The target is cytochrome C2 from Pseudomonadota.

Target sequence: MITRHQTTQILSKVLVANGFAFLSGLTAKDRSGGVAEQTADILAQIDDYLGMAGSDKSKIVTGNVWLKDISTFAEMNEAWEAWVDKDALPARATVEARLAREDILVEIQVQALA

Starting minibinder, 65 residues: DETPAEKIDRAISNFNLAERLLENLKAGAEGGNISDEDIRDILRRVVRFIQWGQRKLTELLEELA

Co-folded model of the target and the binder:
């Protein structure tokens, strides 16, 4: 059985299947700030969506980070390091990618135990 | 557009990040393991998160005027 939350016309932001929560790739709702601000916005969204799935950041298994410009890695990582559960670090990959809109500086997708 | 609740939540989230960075900085300074350059860099990041959280609250105040 698959439970879905925050379904749009083309995707679900959160779904739970077989004991795992799957989140869509998330981008900042307010994209007027730089990488640190957009990352912080996304991380707050992740906390909210995991909560809807009965999960939390201590249960994250994997994370993927896409940066518009890889030179901003350190700026993204400062928000991540301040936010992440130091006792439950997820597996993570970070790469550069051309993102869907010009003002998207970072996109993050996580999967977690539910 | 962000709702009032979302703006408040984002302010809280940014202030929490700033606080966590400050607690780490305090611990590093007490242990003598941190350079002046590191202190400066961390403080710049703290100020950025505080300013972003403040901006969210200011936007909300203006919307309520």
């Amino acid at each position: 059985m698959i439970t879905r939350h925050q379904t749009t016309q083309i995707l679900s932001k959160v779904l739970v299947a077989n004991g795992f929560a799957f989140l869509s790739g998330l981008t900042a709702k307010d994209r007027s700030g730089g990488v640190a601000e957009q990352t912080a916005d996304i991380l707050a969204q992740i906390d909210d969506y995991l909560g809807m799935a009965g999960s939390d950041k201590s249960k994250i298994v994997t994370g993927n980070v896409w940066l518009k410009d890889i030179s901003t890695f350190a700026e993204m990582n400062e928000a991540w390091e301040a936010w992440v559960d130091k006792d439950a670090l997820p597996a993570r990959a970070t790469v550069e990618a051309r993102l869907a809109r010009e003002d998207i500086l970072v996109e993050i997708q996580v999967q977690a135990l539910a | 557009d962000e709702t009032p609740a979302e703006k408040i939540d984002r302010a809280i989230s940014n202030f929490n990040l700033a606080e966590r960075l400050l607690e780490n900085l305090k611990a590093g300074a007490e242990g003598g393991n941190i350079s002046d350059e590191d202190i400066r860099d961390i403080l710049r990041r703290v100020v950025r998160f505080i300013q972003w959280g403040q901006r969210k609250l200011t936007e909300l105040l203006e919307e309520l005027a």

Every structure and binding outcome here is a computer prediction, and none has been measured.

The binder's Trp52, on helix 2, rests against the target's Asp30, Gly33 and Glu37. Should we expect W52F to leave binding intact, or change it? The prediction is a change for the worse. The variant has no reliable placement on the target, so we can only infer that the smaller ring covers this patch less well.

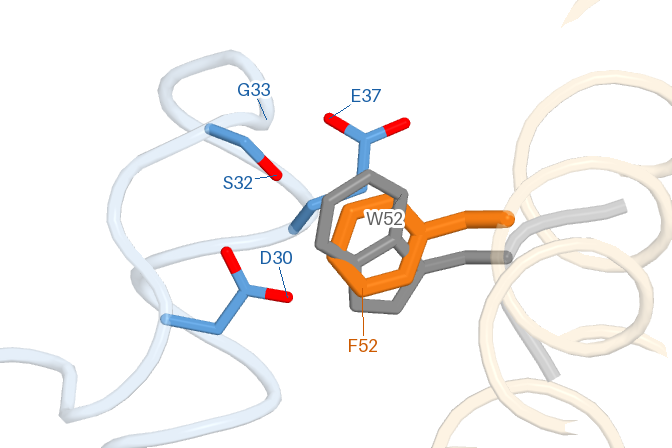
W52F near the target's Asp30, Gly33 and Glu37, with the old side chain in gray, the new one in orange and target residues in blue. Each close-up shows one of several predicted models, with close polar atoms joined by dashes; the text goes by what most predictions agree on, which may be fewer bonds.

Glu2, in a binder loop, touches the target's Lys29 and sits near the like charges of its Asp30 and Asp41. Does E2K cost us anything? Yes, predicted binding drops. No clear bound arrangement emerges. Lysine ought to suit the aspartates, but it may be repelled by Lys29.

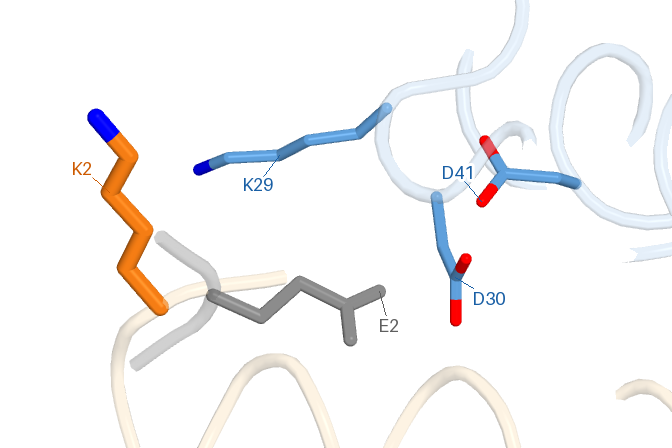
E2K, laid onto the earlier design's pose, with the target's Lys29, Asp30 and Asp41.

Leu17, on the binder's helix 1, nestles against the target's Ala40, Ala82 and Trp83. Is binding worse or better with L17F plus W52F, which alters the ring over target Asp30, Gly33 and Glu37? Far worse, in the prediction. The new contacts are uncertain, but the drop exceeds that of W52F alone, suggesting that phenylalanine at 17 adds its own problem.

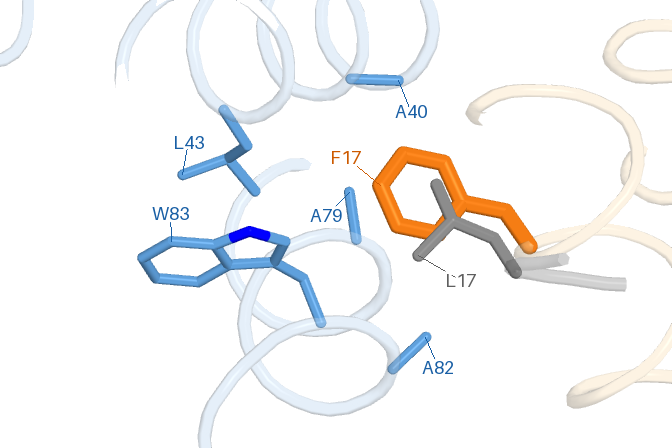
L17F among the target's Ala40, Leu43, Ala79, Ala82 and Trp83.

The binder's Glu6, on helix 1, forms a salt bridge with the target's Lys29. Does the E6P variant show enhanced affinity? No, its computed affinity is diminished. Where it would sit is unclear. Proline cannot make the salt bridge and lacks a backbone hydrogen that helices use, and either could matter.

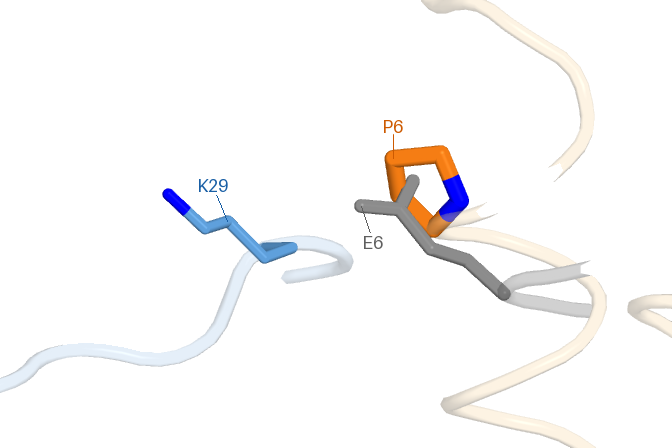
E6P beside the target's Lys29.

Asn14, on the binder's helix 1, only grazes target Ala40, while binder Trp52 covers the patch around target Gly33. Would switching to N14A with W52F improve our hit? No, it is a large predicted setback. No dependable complex results. The pair fares worse than W52F alone, which Asn14's slight contact doesn't explain.

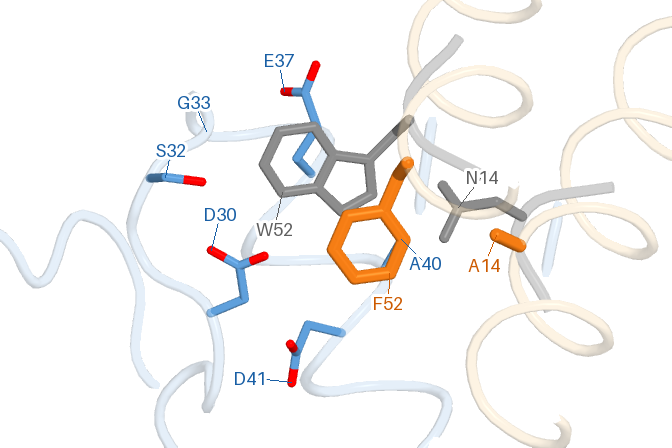
W52F and N14A, with target residues including Asp30, Gly33, Glu37 and Ala40.

The binder's Ile42, on helix 2, has no lasting contact with the target, whereas its Leu17 meets target Ala40, Ala82 and Trp83. Weaker or stronger: the binder with L17F and I42K? Weaker, as modelled. With its position unresolved and two changes made together, this round can't assign the blame.

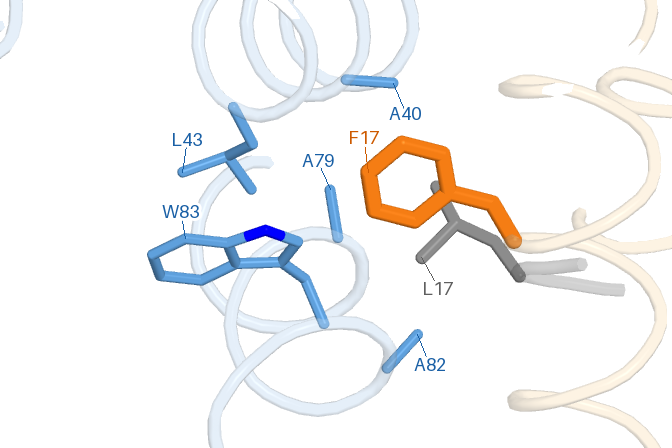
L17F with the target's Ala40, Leu43, Ala79, Ala82 and Trp83.

Lys56, on the binder's helix 2, makes a salt bridge to target Asp30, and binder Glu2 lies against target Lys29. Should we expect E2R with K56L to leave binding intact? No, predicted binding gets much worse. The variant finds no convincing fit. Plausibly, it suffers from a positive charge beside Lys29, the loss of the bridge to Asp30, or both.

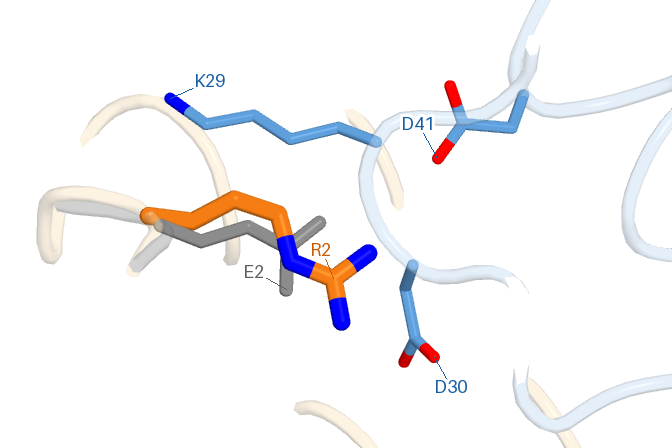
E2R, overlaid on the earlier design's pose, near the target's Lys29, Asp30 and Asp41.

Arg45, on the binder's helix 2, pairs with target Glu78, while binder Glu2 touches target Lys29 close to Asp30 and Asp41. Do E2L and R45L cost us anything? No, they gain predicted binding, and this variant replaces the start as the working design.

Leu2 keeps the contact with Lys29 without bringing a negative charge to the aspartates. Leu45 still leans on Glu78, minus the salt bridge. Elsewhere, the target's Asp48 loses both its bridge to binder Arg10 and its unfavorable closeness to binder Asp9. Reduced repulsion is a reasonable explanation, though neither change can take the credit alone.

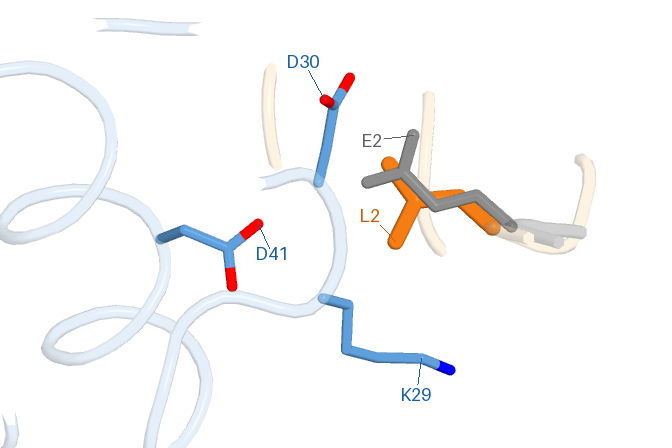
E2L beside the target's Lys29, Asp30 and Asp41.

In the working design, Phe49 on helix 2 lies over target Ala36, Ala40 and Ala79, and binder Leu17 meets target Ala40, Ala82 and Trp83. Is binding worse or better with L17R and F49M? It is predicted to be far worse. The contacts can't be read reliably, but arginine probably puts a charge into a greasy patch, and methionine gives up a flat ring.

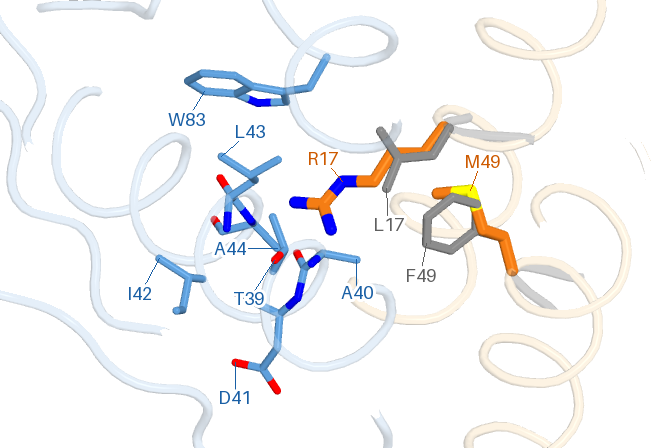
The L17R and F49M variant, laid onto the earlier design's pose, with the target's Ala40, Leu43, Ala44 and Trp83.

Arg55, on the binder's helix 2, hydrogen-bonds to target Ser32, and binder Phe49 covers target Ala36, Ala40 and Ala79. Does the variant with F49W and R55N show enhanced affinity over the working design? No, computed affinity is greatly diminished. Its placement is uncertain. Tryptophan may be too bulky here and asparagine too short to reach Ser32, but the effects can't be separated.

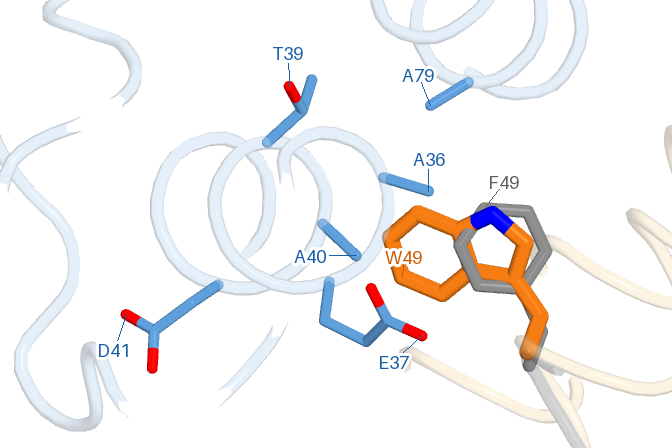
F49W, overlaid on the earlier design's pose, near the target's Ala36, Ala40 and Ala79.

Ser13, on the binder's helix 1, just brushes target Ala44. Would swapping the working design for the S13I variant improve our hit? Yes, it is a predicted improvement, and the change is carried forward.

Ile13 presses against the target's Leu43 and Ala44, and binder Leu17 now reaches target Ala79 too. A branched hydrocarbon probably fills nonpolar space that the small, polar serine leaves open. The gain comes even though binder Arg55 loses its hydrogen bond to target Ser32.

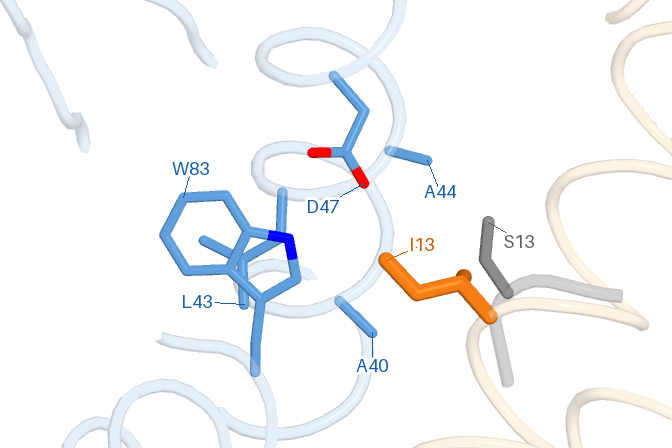
S13I with the target's Ala40, Leu43, Ala44, Asp47 and Trp83.

The binder's Leu17 now sits among target Ala40, Ala79, Ala82 and Trp83. Weaker or stronger: the binder with L17F alone? Much weaker, according to the prediction.

Phe17 keeps those partners and adds target Leu43, but the surrounding contacts shift. Binder Ile13 loses Leu43, binder Arg10 loses target Ala44, and binder Phe49 trades target Ala79 for Ala40. New contacts from binder Leu2 to target Asp30 and from binder Lys56 to target Ser32 don't compensate. The larger ring seems to fit at its neighbors' expense.

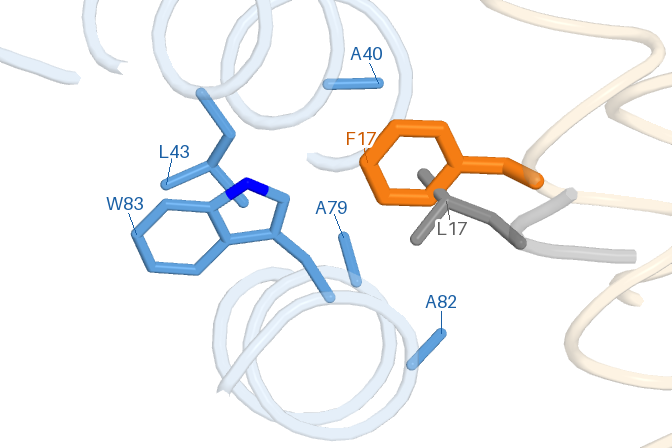
L17F amid the target's Ala40, Leu43, Ala79, Ala82 and Trp83.

Asn24, on the binder's helix 1, has no consistent partner, while binder Leu17 occupies the alanine-rich patch by target Trp83. Should we expect L17F with N24L to leave binding intact, or change it? Modelled binding changes sharply for the worse. There is no trustworthy bound structure, but the result resembles L17F alone, with no sign of rescue by Leu24.

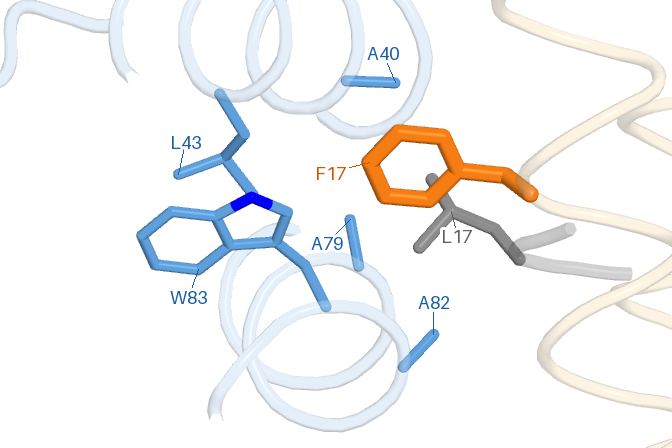
L17F next to the target's Ala40, Leu43, Ala79, Ala82 and Trp83.

The binder's Ile42 still makes no regular contact with the target. Does I42K on its own cost us anything? No, predicted binding improves, and Lys42 joins the working design.

The lysine forms a salt bridge with target Glu78, the former partner of binder Arg45. That likely outweighs the lost contact between binder Leu21 and target Ala82. It also points to L17F as the trouble in their earlier pairing, although the surrounding design differs.

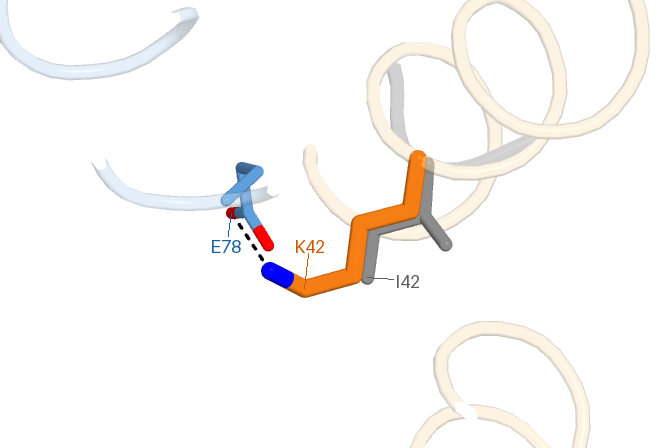
I42K beside the target's Glu78.

Arg20, on the binder's helix 1, touches target Ala82 and lies near the like charge of target Lys57. Is binding worse or better with R20W? Worse, as computed. Trp20 removes that repulsion and contacts the target's Glu81, Ala82 and Lys86, so the contacts don't readily explain the loss.

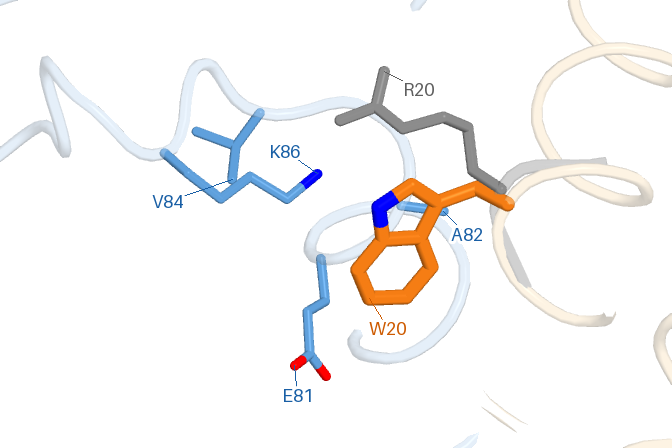
R20W with the target's Glu81, Ala82, Val84 and Lys86.

Arg48, on the binder's helix 2, forms salt bridges with target Glu37 and Glu75. Does the R48E variant show enhanced affinity? No, predicted affinity falls steeply. Glu48 sits near the same glutamates, so the likely cause is attraction turning into repulsion.

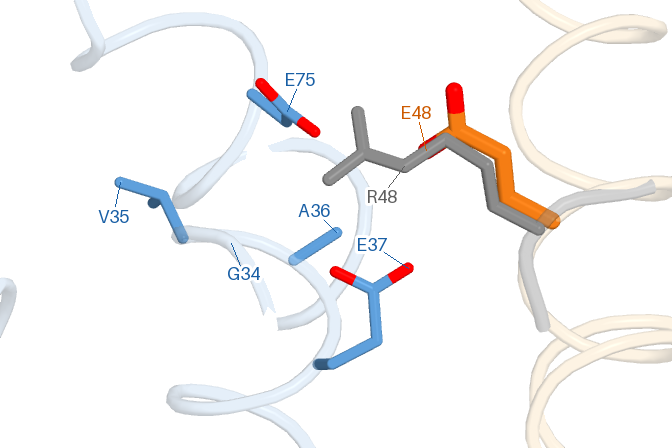
R48E near target residues including Glu37 and Glu75.

The binder's Arg55 now only skims target Ser32. Would swapping in R55K improve our hit? No, it is a lateral move in the prediction, and the working design keeps arginine. Lys55 has no persistent target contact, so there seems to be little at stake between these two positive side chains.

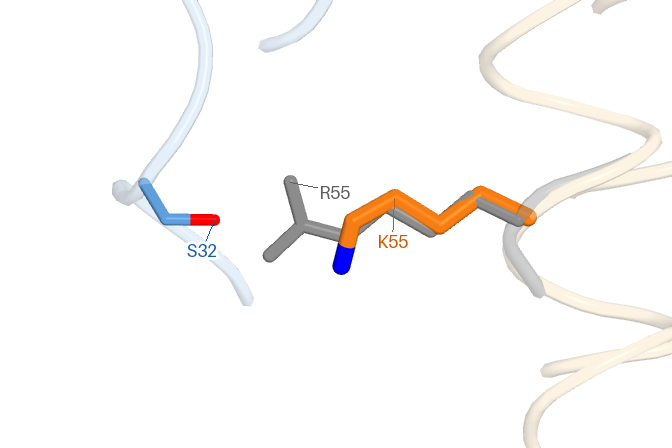
R55K near the target's Ser32.

The binder's Asn24 lightly touches target Lys86, and binder Trp52 still spans target Asp30, Gly33 and Glu37. Weaker or stronger: the binder with N24L and W52F? It is predicted to be weaker, and neither change is kept.

Leu24 reaches target Glu81, while binder Leu2 and Leu21 pick up target Asp30 and Ala82, respectively. Phe52, however, retains only Glu37. Since W52F also loses on its own, uncovering the target loop at Asp30 and Gly33 is the likelier cause.

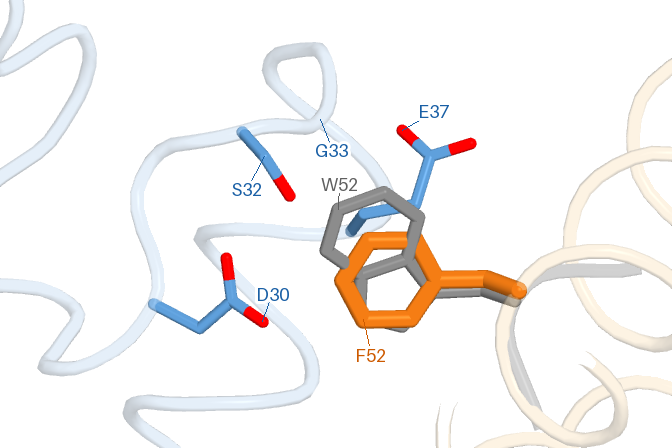
W52F with the target's Asp30, Ser32, Gly33 and Glu37.

The best design overall carries E2L, S13I, I42K and R45L. It is predicted to bind far better than the start, and its interface is modelled with confidence.

Final sequence: DLTPAEKIDRAIINFNLAERLLENLKAGAEGGNISDEDIRDKLRLVVRFIQWGQRKLTELLEELA

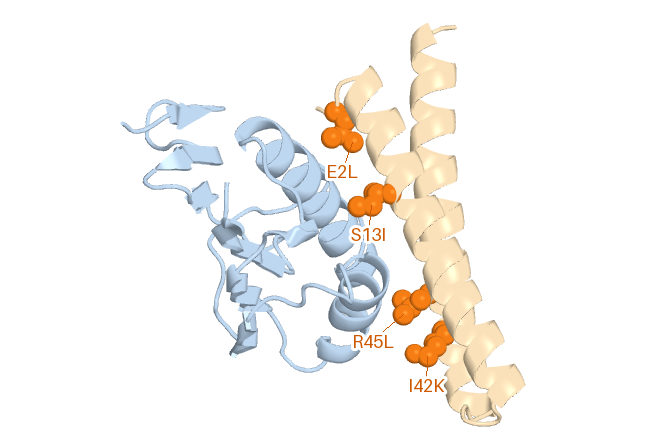
The whole final complex, with the target in pale blue, the binder in pale orange and side chains that differ from the start as orange spheres.

So what does this target want? The predictions favor closely fitted hydrophobic side chains on its alanine-rich helices. Binder Ile13 meets target Leu43 and Ala44, binder Leu17 sits among target Ala40, Ala79, Ala82 and Trp83, and binder Phe49 covers target Ala36 and Ala79. At binder position 52, they favor tryptophan, broad enough to reach the target loop at Asp30 and Gly33.

Around that core, they favor positive charges facing the target's acids: binder Arg48 with Glu37 and Glu75, and binder Lys42 with Glu78. The best design also keeps salt bridges from its Arg10, Lys56 and Glu6 to target Asp41, Asp30 and Lys29, respectively. Leucines at binder positions 2 and 45 are favored as a pair.

In the binder, the predictions argue against phenylalanine at 17 or 52, a negative charge at 48, a positive charge at 2, proline at 6 and tryptophan at 20. Arginine at 17 and methionine or tryptophan at 49 also look risky, though they appear only alongside other changes. Extra bulk is favored where it seems to fill a gap, as at 13, and best avoided where it disturbs neighboring contacts, as at 17.